A minibinder against GTP cyclohydrolase 1 from Coxiella burnetii

An isoleucine at the start of a helix marks this site on GTP cyclohydrolase 1 from Coxiella burnetii. All three helices of the 71-residue starting minibinder reach it, and nearby lie a strand edge and several basic side chains of the target. All structures and outcomes described here come from calculation, and none has been measured in the laboratory.

Target sequence: MSNTIADHVKAILIALGEDPNREGLRDTPKRYEKALEHLTKGYHEKLPSVVKKAVFQSGMDEMVILKDIELYSLCEHHLLPFIGRCHVAYLPSGKIIGISKLARIVDMFAKRLQVQENLTKQIAEAILTATEAKGVGVIIEAKHLCMMMRGVEKQNSEMTTSVMLGTFRKDDRTRSEFLSLIRK

Starting binder: GHQDVFDNEALKAAMEADEGLAENGATDDQLQEFDEQVMAIYRQAKDNEEFIRRVREAFRRFLYEVVLPSQ

Structure prediction before any mutation:
Amino acid sequence: MSNTIADHVKAILIALGEDPNREGLRDTPKRYEKALEHLTKGYHEKLPSVVKKAVFQSGMDEMVILKDIELYSLCEHHLLPFIGRCHVAYLPSGKIIGISKLARIVDMFAKRLQVQENLTKQIAEAILTATEAKGVGVIIEAKHLCMMMRGVEKQNSEMTTSVMLGTFRKDDRTRSEFLSLIRK
Amino acid sequence: GHQDVFDNEALKAAMEADEGLAENGATDDQLQEFDEQVMAIYRQAKDNEEFIRRVREAFRRFLYEVVLPSQ
């Protein structure tokens, strides 16, 4: 009678011709529900709640950069993962954000059904909004299991997307510094 | 010298410190103050190892000198 995610997963198992009551699958609907809720919890978050009071005044004028932030998301086309890393940087203009909150912004958007290019843009725009930075750069490098597991393409290929805003778009030196730093 | 770009290991250390303070009752204002200390460490640390060490040290000090006494 329940219309929970677990109930729908059980129905999927039956449709696949499986026995959902066999020992190996008995708890699978509930386990999948919890995993899916975790992987989509970004739908229940908003930027002000994620950032809270962690934006503060600072005279810092050098690039803030974090590389190789772990990225796990679900492709909206097939509900299969894409997995990789996210590099973020911004050039402050009087405000900075706590480092852990940069990662939480990335997670807020990644934990949704996504398209990698949209995800890249959403992160960059959120960082720009939260910090009012002179510019923001975001690069995502990820492998898409929907391409790999469906027997189609090059198994080791990575999809790279980038969004450069403000000074990162307009000033070659800023953009080159970012690109150089993430390759170290 | 080099300015190393901080990575996922440094980020994990900062997130663990924030979570530890929150679990012990830190207010949002206290968490903001700690985040400011972490950013100061980010500016000064030469590499990920120094950053992580100093963040963990700052966490211990802040927990015992600021958060727990305010309970």

The isoleucine is the target's I99, initially met by binder residues L11, M39, Y42 and F51. Each variant is made from the incumbent, the best design so far, and compared with it. All mutations are in the binder.

L11W enlarges a leucine in the first helix that rests against the target's I69, I99 and A103. Predicted binding is about the same, and leucine stays. The tryptophan leaves I99, reaches target L66 and E70 and hydrogen-bonds to the D68 backbone, while binder Y42 loses its hydrogen bond to target I65. Gains and losses may cancel.

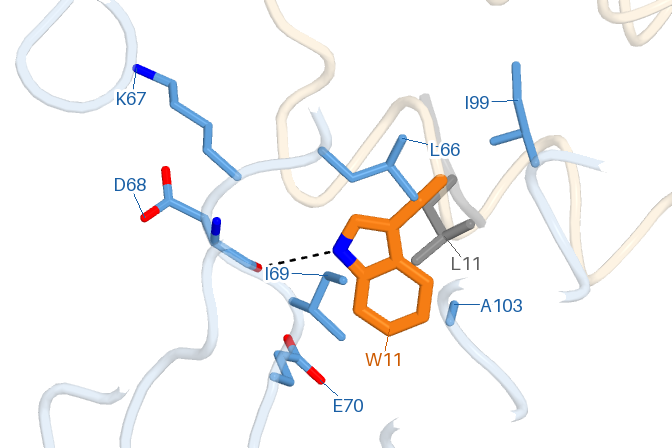
L11W beside target L66, D68, I69, E70 and I99, with the old side chain gray, the new one orange and target residues blue. Dashes in these pictures mark polar contacts in a single prediction; a bond that most other predictions lack is treated as absent in the text.

L11I replaces the same leucine with its isomer. This variant is predicted to bind better and becomes the incumbent. The isoleucine lies against target L66 and I69, and binder N8 gains a backbone hydrogen bond with target K67 and contact with D68. The altered branching may let the helix settle closer to the target's strand.

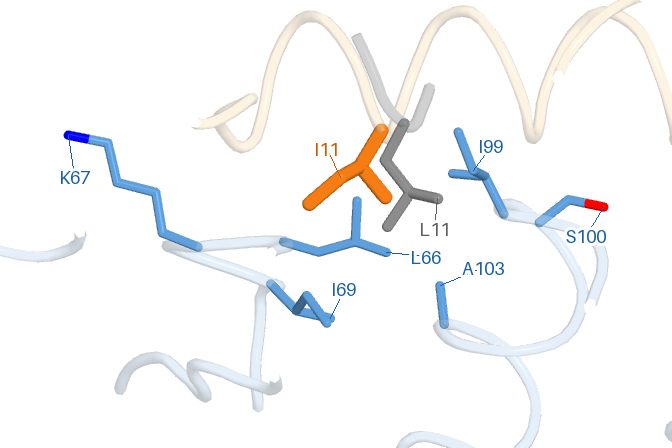
L11I among target L66, I69, I99 and A103.

V5W, D28N and F51Y come together. The valine touches target I65, K67 and L181, the aspartate forms a salt bridge with K52, and the phenylalanine meets I99. Predicted binding is far weaker, and the set is dropped. The calculation cannot place this binder reliably, so crowding by larger side chains and loss of the charge pair remain guesses.

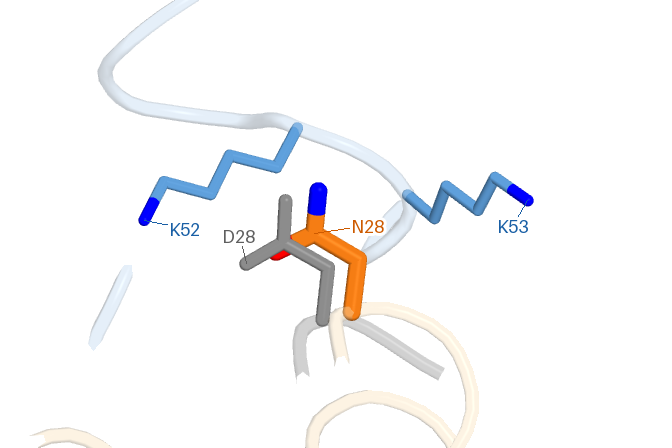
D28N with target K52 and K53.

Q3N shortens a residue with no stable partner, while E36R reverses the charge of one lying against target F56. The calculation favors the pair, and both are kept. Binder N3 remains free, R36 still meets F56, and binder Q32 now joins it there, although N8 loses its backbone bond to target K67. These contacts do not clearly explain the gain or assign it to either mutation.

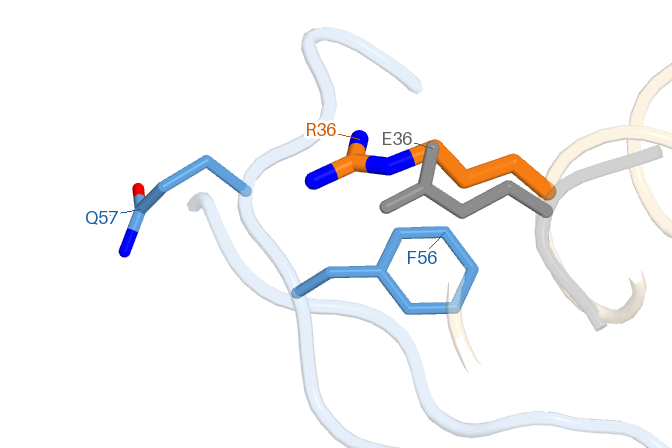
E36R near target F56 and Q57.

H2W alters a loop residue without steady contact, and I11Y replaces the isoleucine against target L66 and I69. The result is a poorer predicted binder and is set aside. The tryptophan grazes target E62, while the tyrosine keeps both partners, adds A103 and hydrogen-bonds to the E70 backbone. Burying a hydroxyl might cost more than it returns, but either mutation could be responsible.

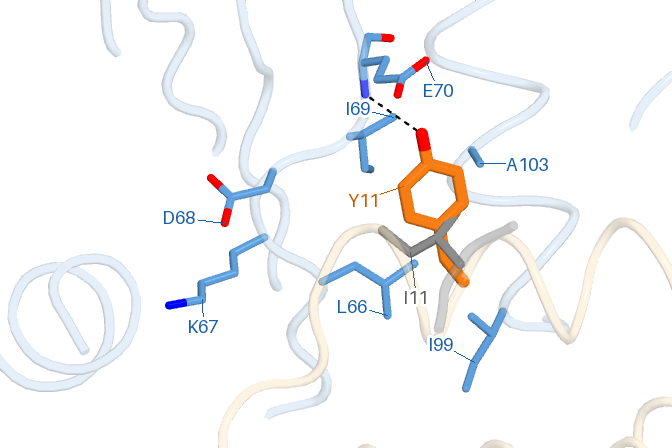
I11Y among target L66, I69, E70 and A103.

D28H and D29E change adjacent aspartates, the first lying against target K52 and K53, the second salt-bridged to K53. The variant is predicted to bind worse, so both aspartates stay. The glutamate preserves the bridge, but the histidine touches only K53, and binder Q32 loses its packing against that lysine. Removing a negative charge beside two lysines is a plausible cost.

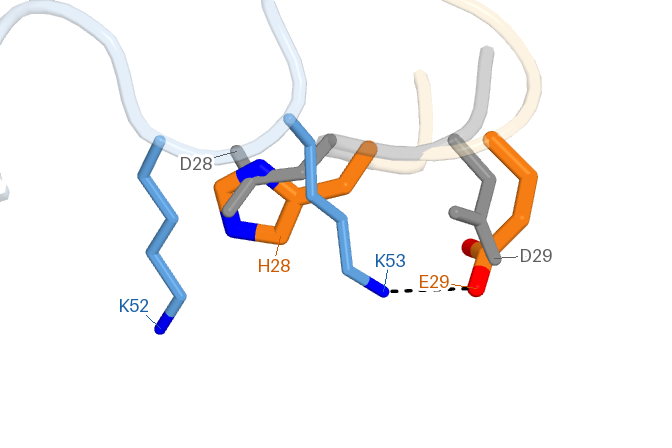
D28H and D29E beside target K52 and K53.

D18Y replaces an aspartate that hydrogen-bonds to target S100 and pairs with the charge of K101. It is disfavored by the calculation and discarded. The tyrosine touches both residues and hydrogen-bonds to K101, but that lysine loses its salt bridges to both position 18 and binder D35. This basic patch seems to prefer a compact carboxylate to a neutral ring.

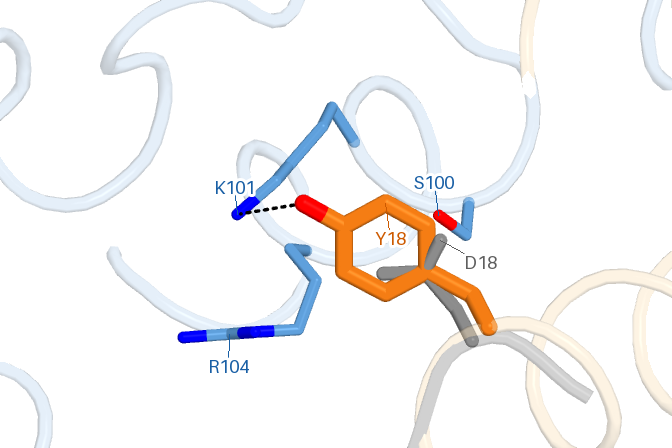
D18Y with target S100, K101 and R104.

H2S changes the unengaged loop histidine, and E19Q neutralizes a glutamate salt-bridged to target R104. Predicted binding hardly moves, and the incumbent stands. The serine and glutamine only brush target E62 and R104, respectively. The bridge may be worth little, or be offset as binder N8 regains its backbone bond and Y42 meets target V64.

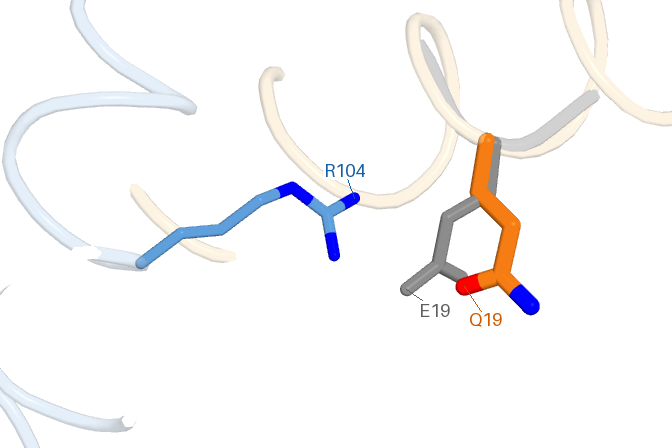
E19Q beside target R104.

A22Q lengthens an alanine in the first helix that has no steady contact. Predicted binding is stronger, and the mutation is carried forward. The glutamine just reaches target K52 and R104. Elsewhere, binder A14 and V38 meet target I99 as F51 leaves it, and binder Y42 meets target V64. The benefit may lie in a small resettling of the helices.

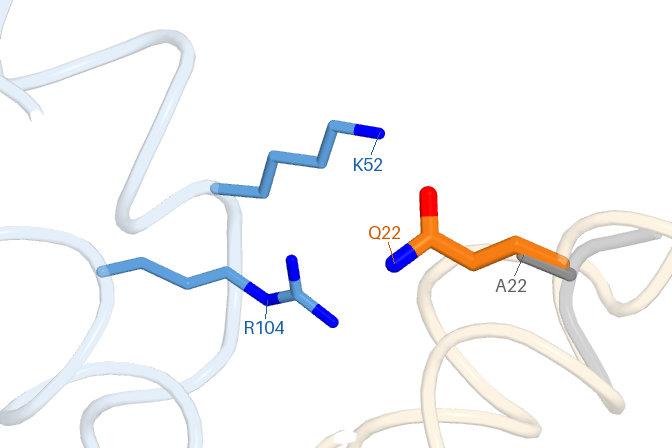
A22Q with target K52 and R104.

D4L puts leucine in place of an aspartate on the binder's strand, also without a stable partner. The variant is predicted to bind far better and takes over as incumbent. Yet the leucine makes no steady contact either, and shifts elsewhere, including the return of binder F51 to target I99, do not explain so large an effect. Leucine suits a strand better than aspartate does, which may help this segment pair with the target.

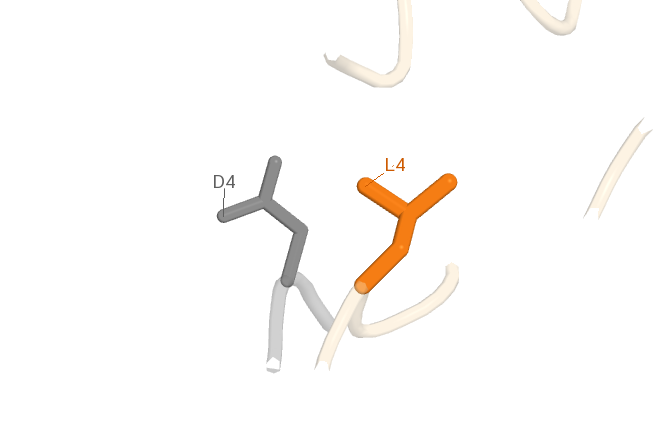
D4L, with no target residue near enough to be drawn.

Q22R changes the glutamine that skims target K52 and R104, and R36M changes the arginine on F56. The calculation finds little difference, and neither is adopted. The methionine keeps the F56 contact, suggesting that a long side chain serves there without a charge. The new arginine sits near the like charges of K52 and R104, a possible cost, while binder N3 gains a hydrogen bond to target E177.

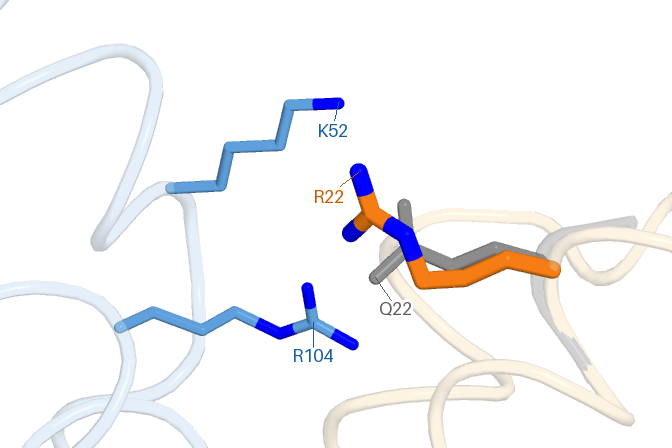
Q22R near target K52 and R104.

A10Y places a large ring where an alanine lightly touches target I99. This is a poorer predicted binder, so alanine remains. The tyrosine engages I99 no more firmly. Binder N3 and L4 gain contacts, but V5, D35 and M39 lose theirs with target I65, F56 and I99, respectively. The added bulk probably shifts the binder on its site.

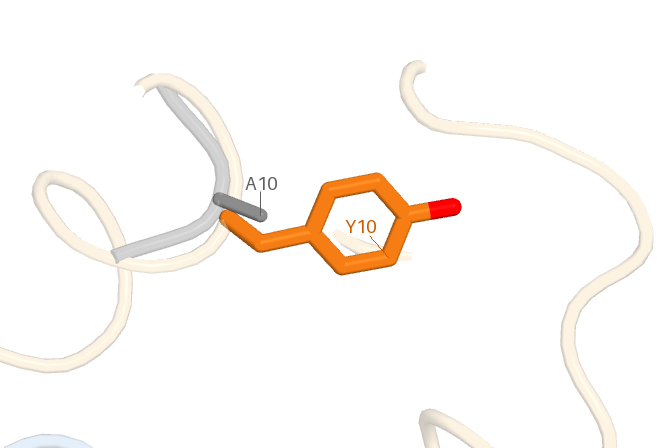
A10Y, with no target residue within drawing range.

F51I removes the third-helix ring that lies against target I99. Predicted binding is essentially unchanged, and the incumbent is retained. The isoleucine has no steady partner and binder A14 also leaves I99, while N8 recovers its backbone bond to target K67. The ring's contact appears to be dispensable.

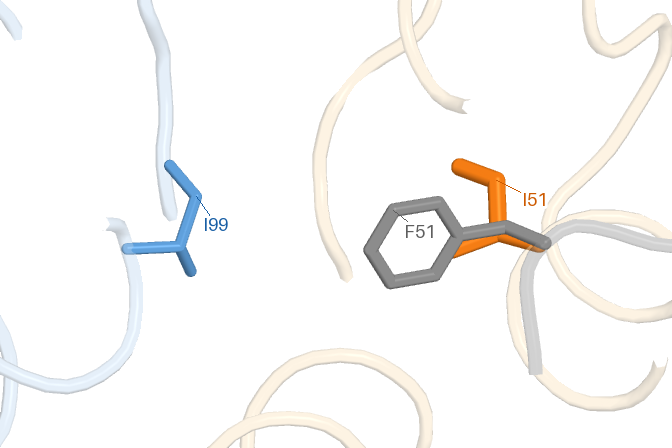
F51I with target I99.

F6Y adds a hydroxyl to a ring set among target V64, L66 and I99, and I11E puts a charge in place of the isoleucine on L66. The pair is predicted to bind far worse and is rejected. The tyrosine keeps the backbone bonds to target I65 and K67 but loses V64, and the glutamate lies against L66 and A103. Both bring polar groups onto a nonpolar surface, where shedding water is probably costly, though their shares cannot be separated.

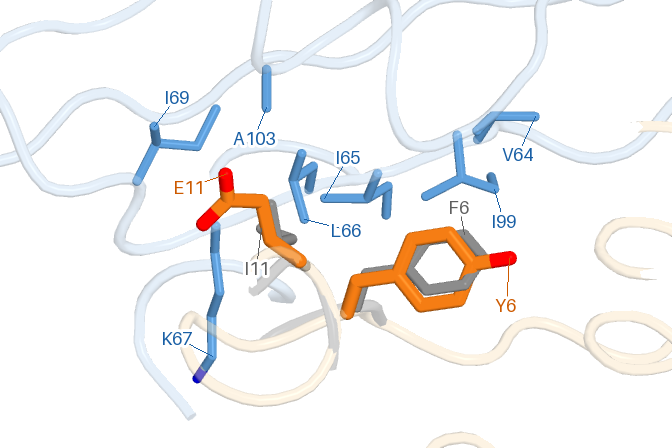
F6Y and I11E among target V64, L66, I99 and A103.

N3F, N8R and M39Y are made together. Binder N3 grazes target E62 and E177, N8 touches D68 and hydrogen-bonds to E70, and M39 rests on M60, I96 and I99. The variant is a better predicted binder, and all three are kept. The phenylalanine covers target M63 and L181, and the arginine hydrogen-bonds to the target backbone at K67 and D68. The tyrosine keeps the methionine's partners, adds target F56 and I97, and hydrogen-bonds to Y90 and the I97 backbone. A ring whose hydroxyl finds partners seems well suited here, but no single mutation can be credited.

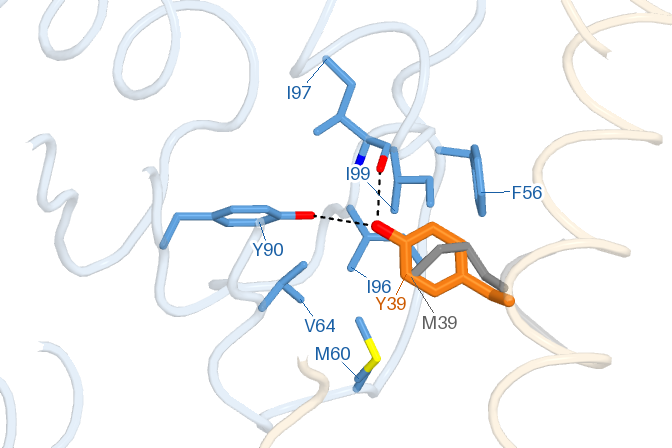
M39Y among target F56, M60, Y90, I96, I97 and I99.

This variant is the best of the series and is predicted to bind far better than the start, from which it differs by Q3F, D4L, N8R, L11I, A22Q, E36R and M39Y.

Final binder: GHFLVFDREAIKAAMEADEGLQENGATDDQLQEFDRQVYAIYRQAKDNEEFIRRVREAFRRFLYEVVLPSQ

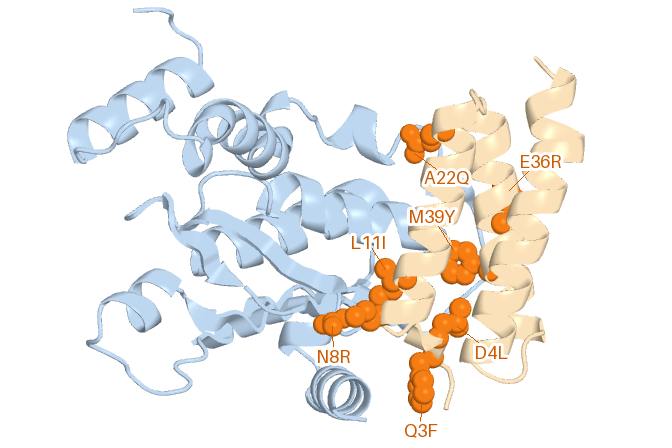
The final complex, with the target pale blue, the binder pale orange and side chains that differ from the start as orange spheres.

The predictions favor a binder that pairs its backbone with the target's strand from M63 to K67 and carries nonpolar side chains at its own positions 3 to 6, notably leucine over aspartate at 4. Around target L66 and I99, they favor phenylalanine at binder position 6, isoleucine at 11 and a small residue at 10. The best combination also has a tyrosine at 39 with its hydroxyl satisfied, an arginine at 8 beside target D68 and E70, and a long side chain at 36 against target F56.

Facing the target's K52, K53, K101 and R104, the favored binder keeps aspartates at 18, 28, 29 and 35 and a glutamine at 22. The predictions argue against rings at binder positions 10 and 18. With less certainty, because the mutations came in groups, they also discourage added bulk at 5, loss of the charge at 28, and polar groups at 6 and 11.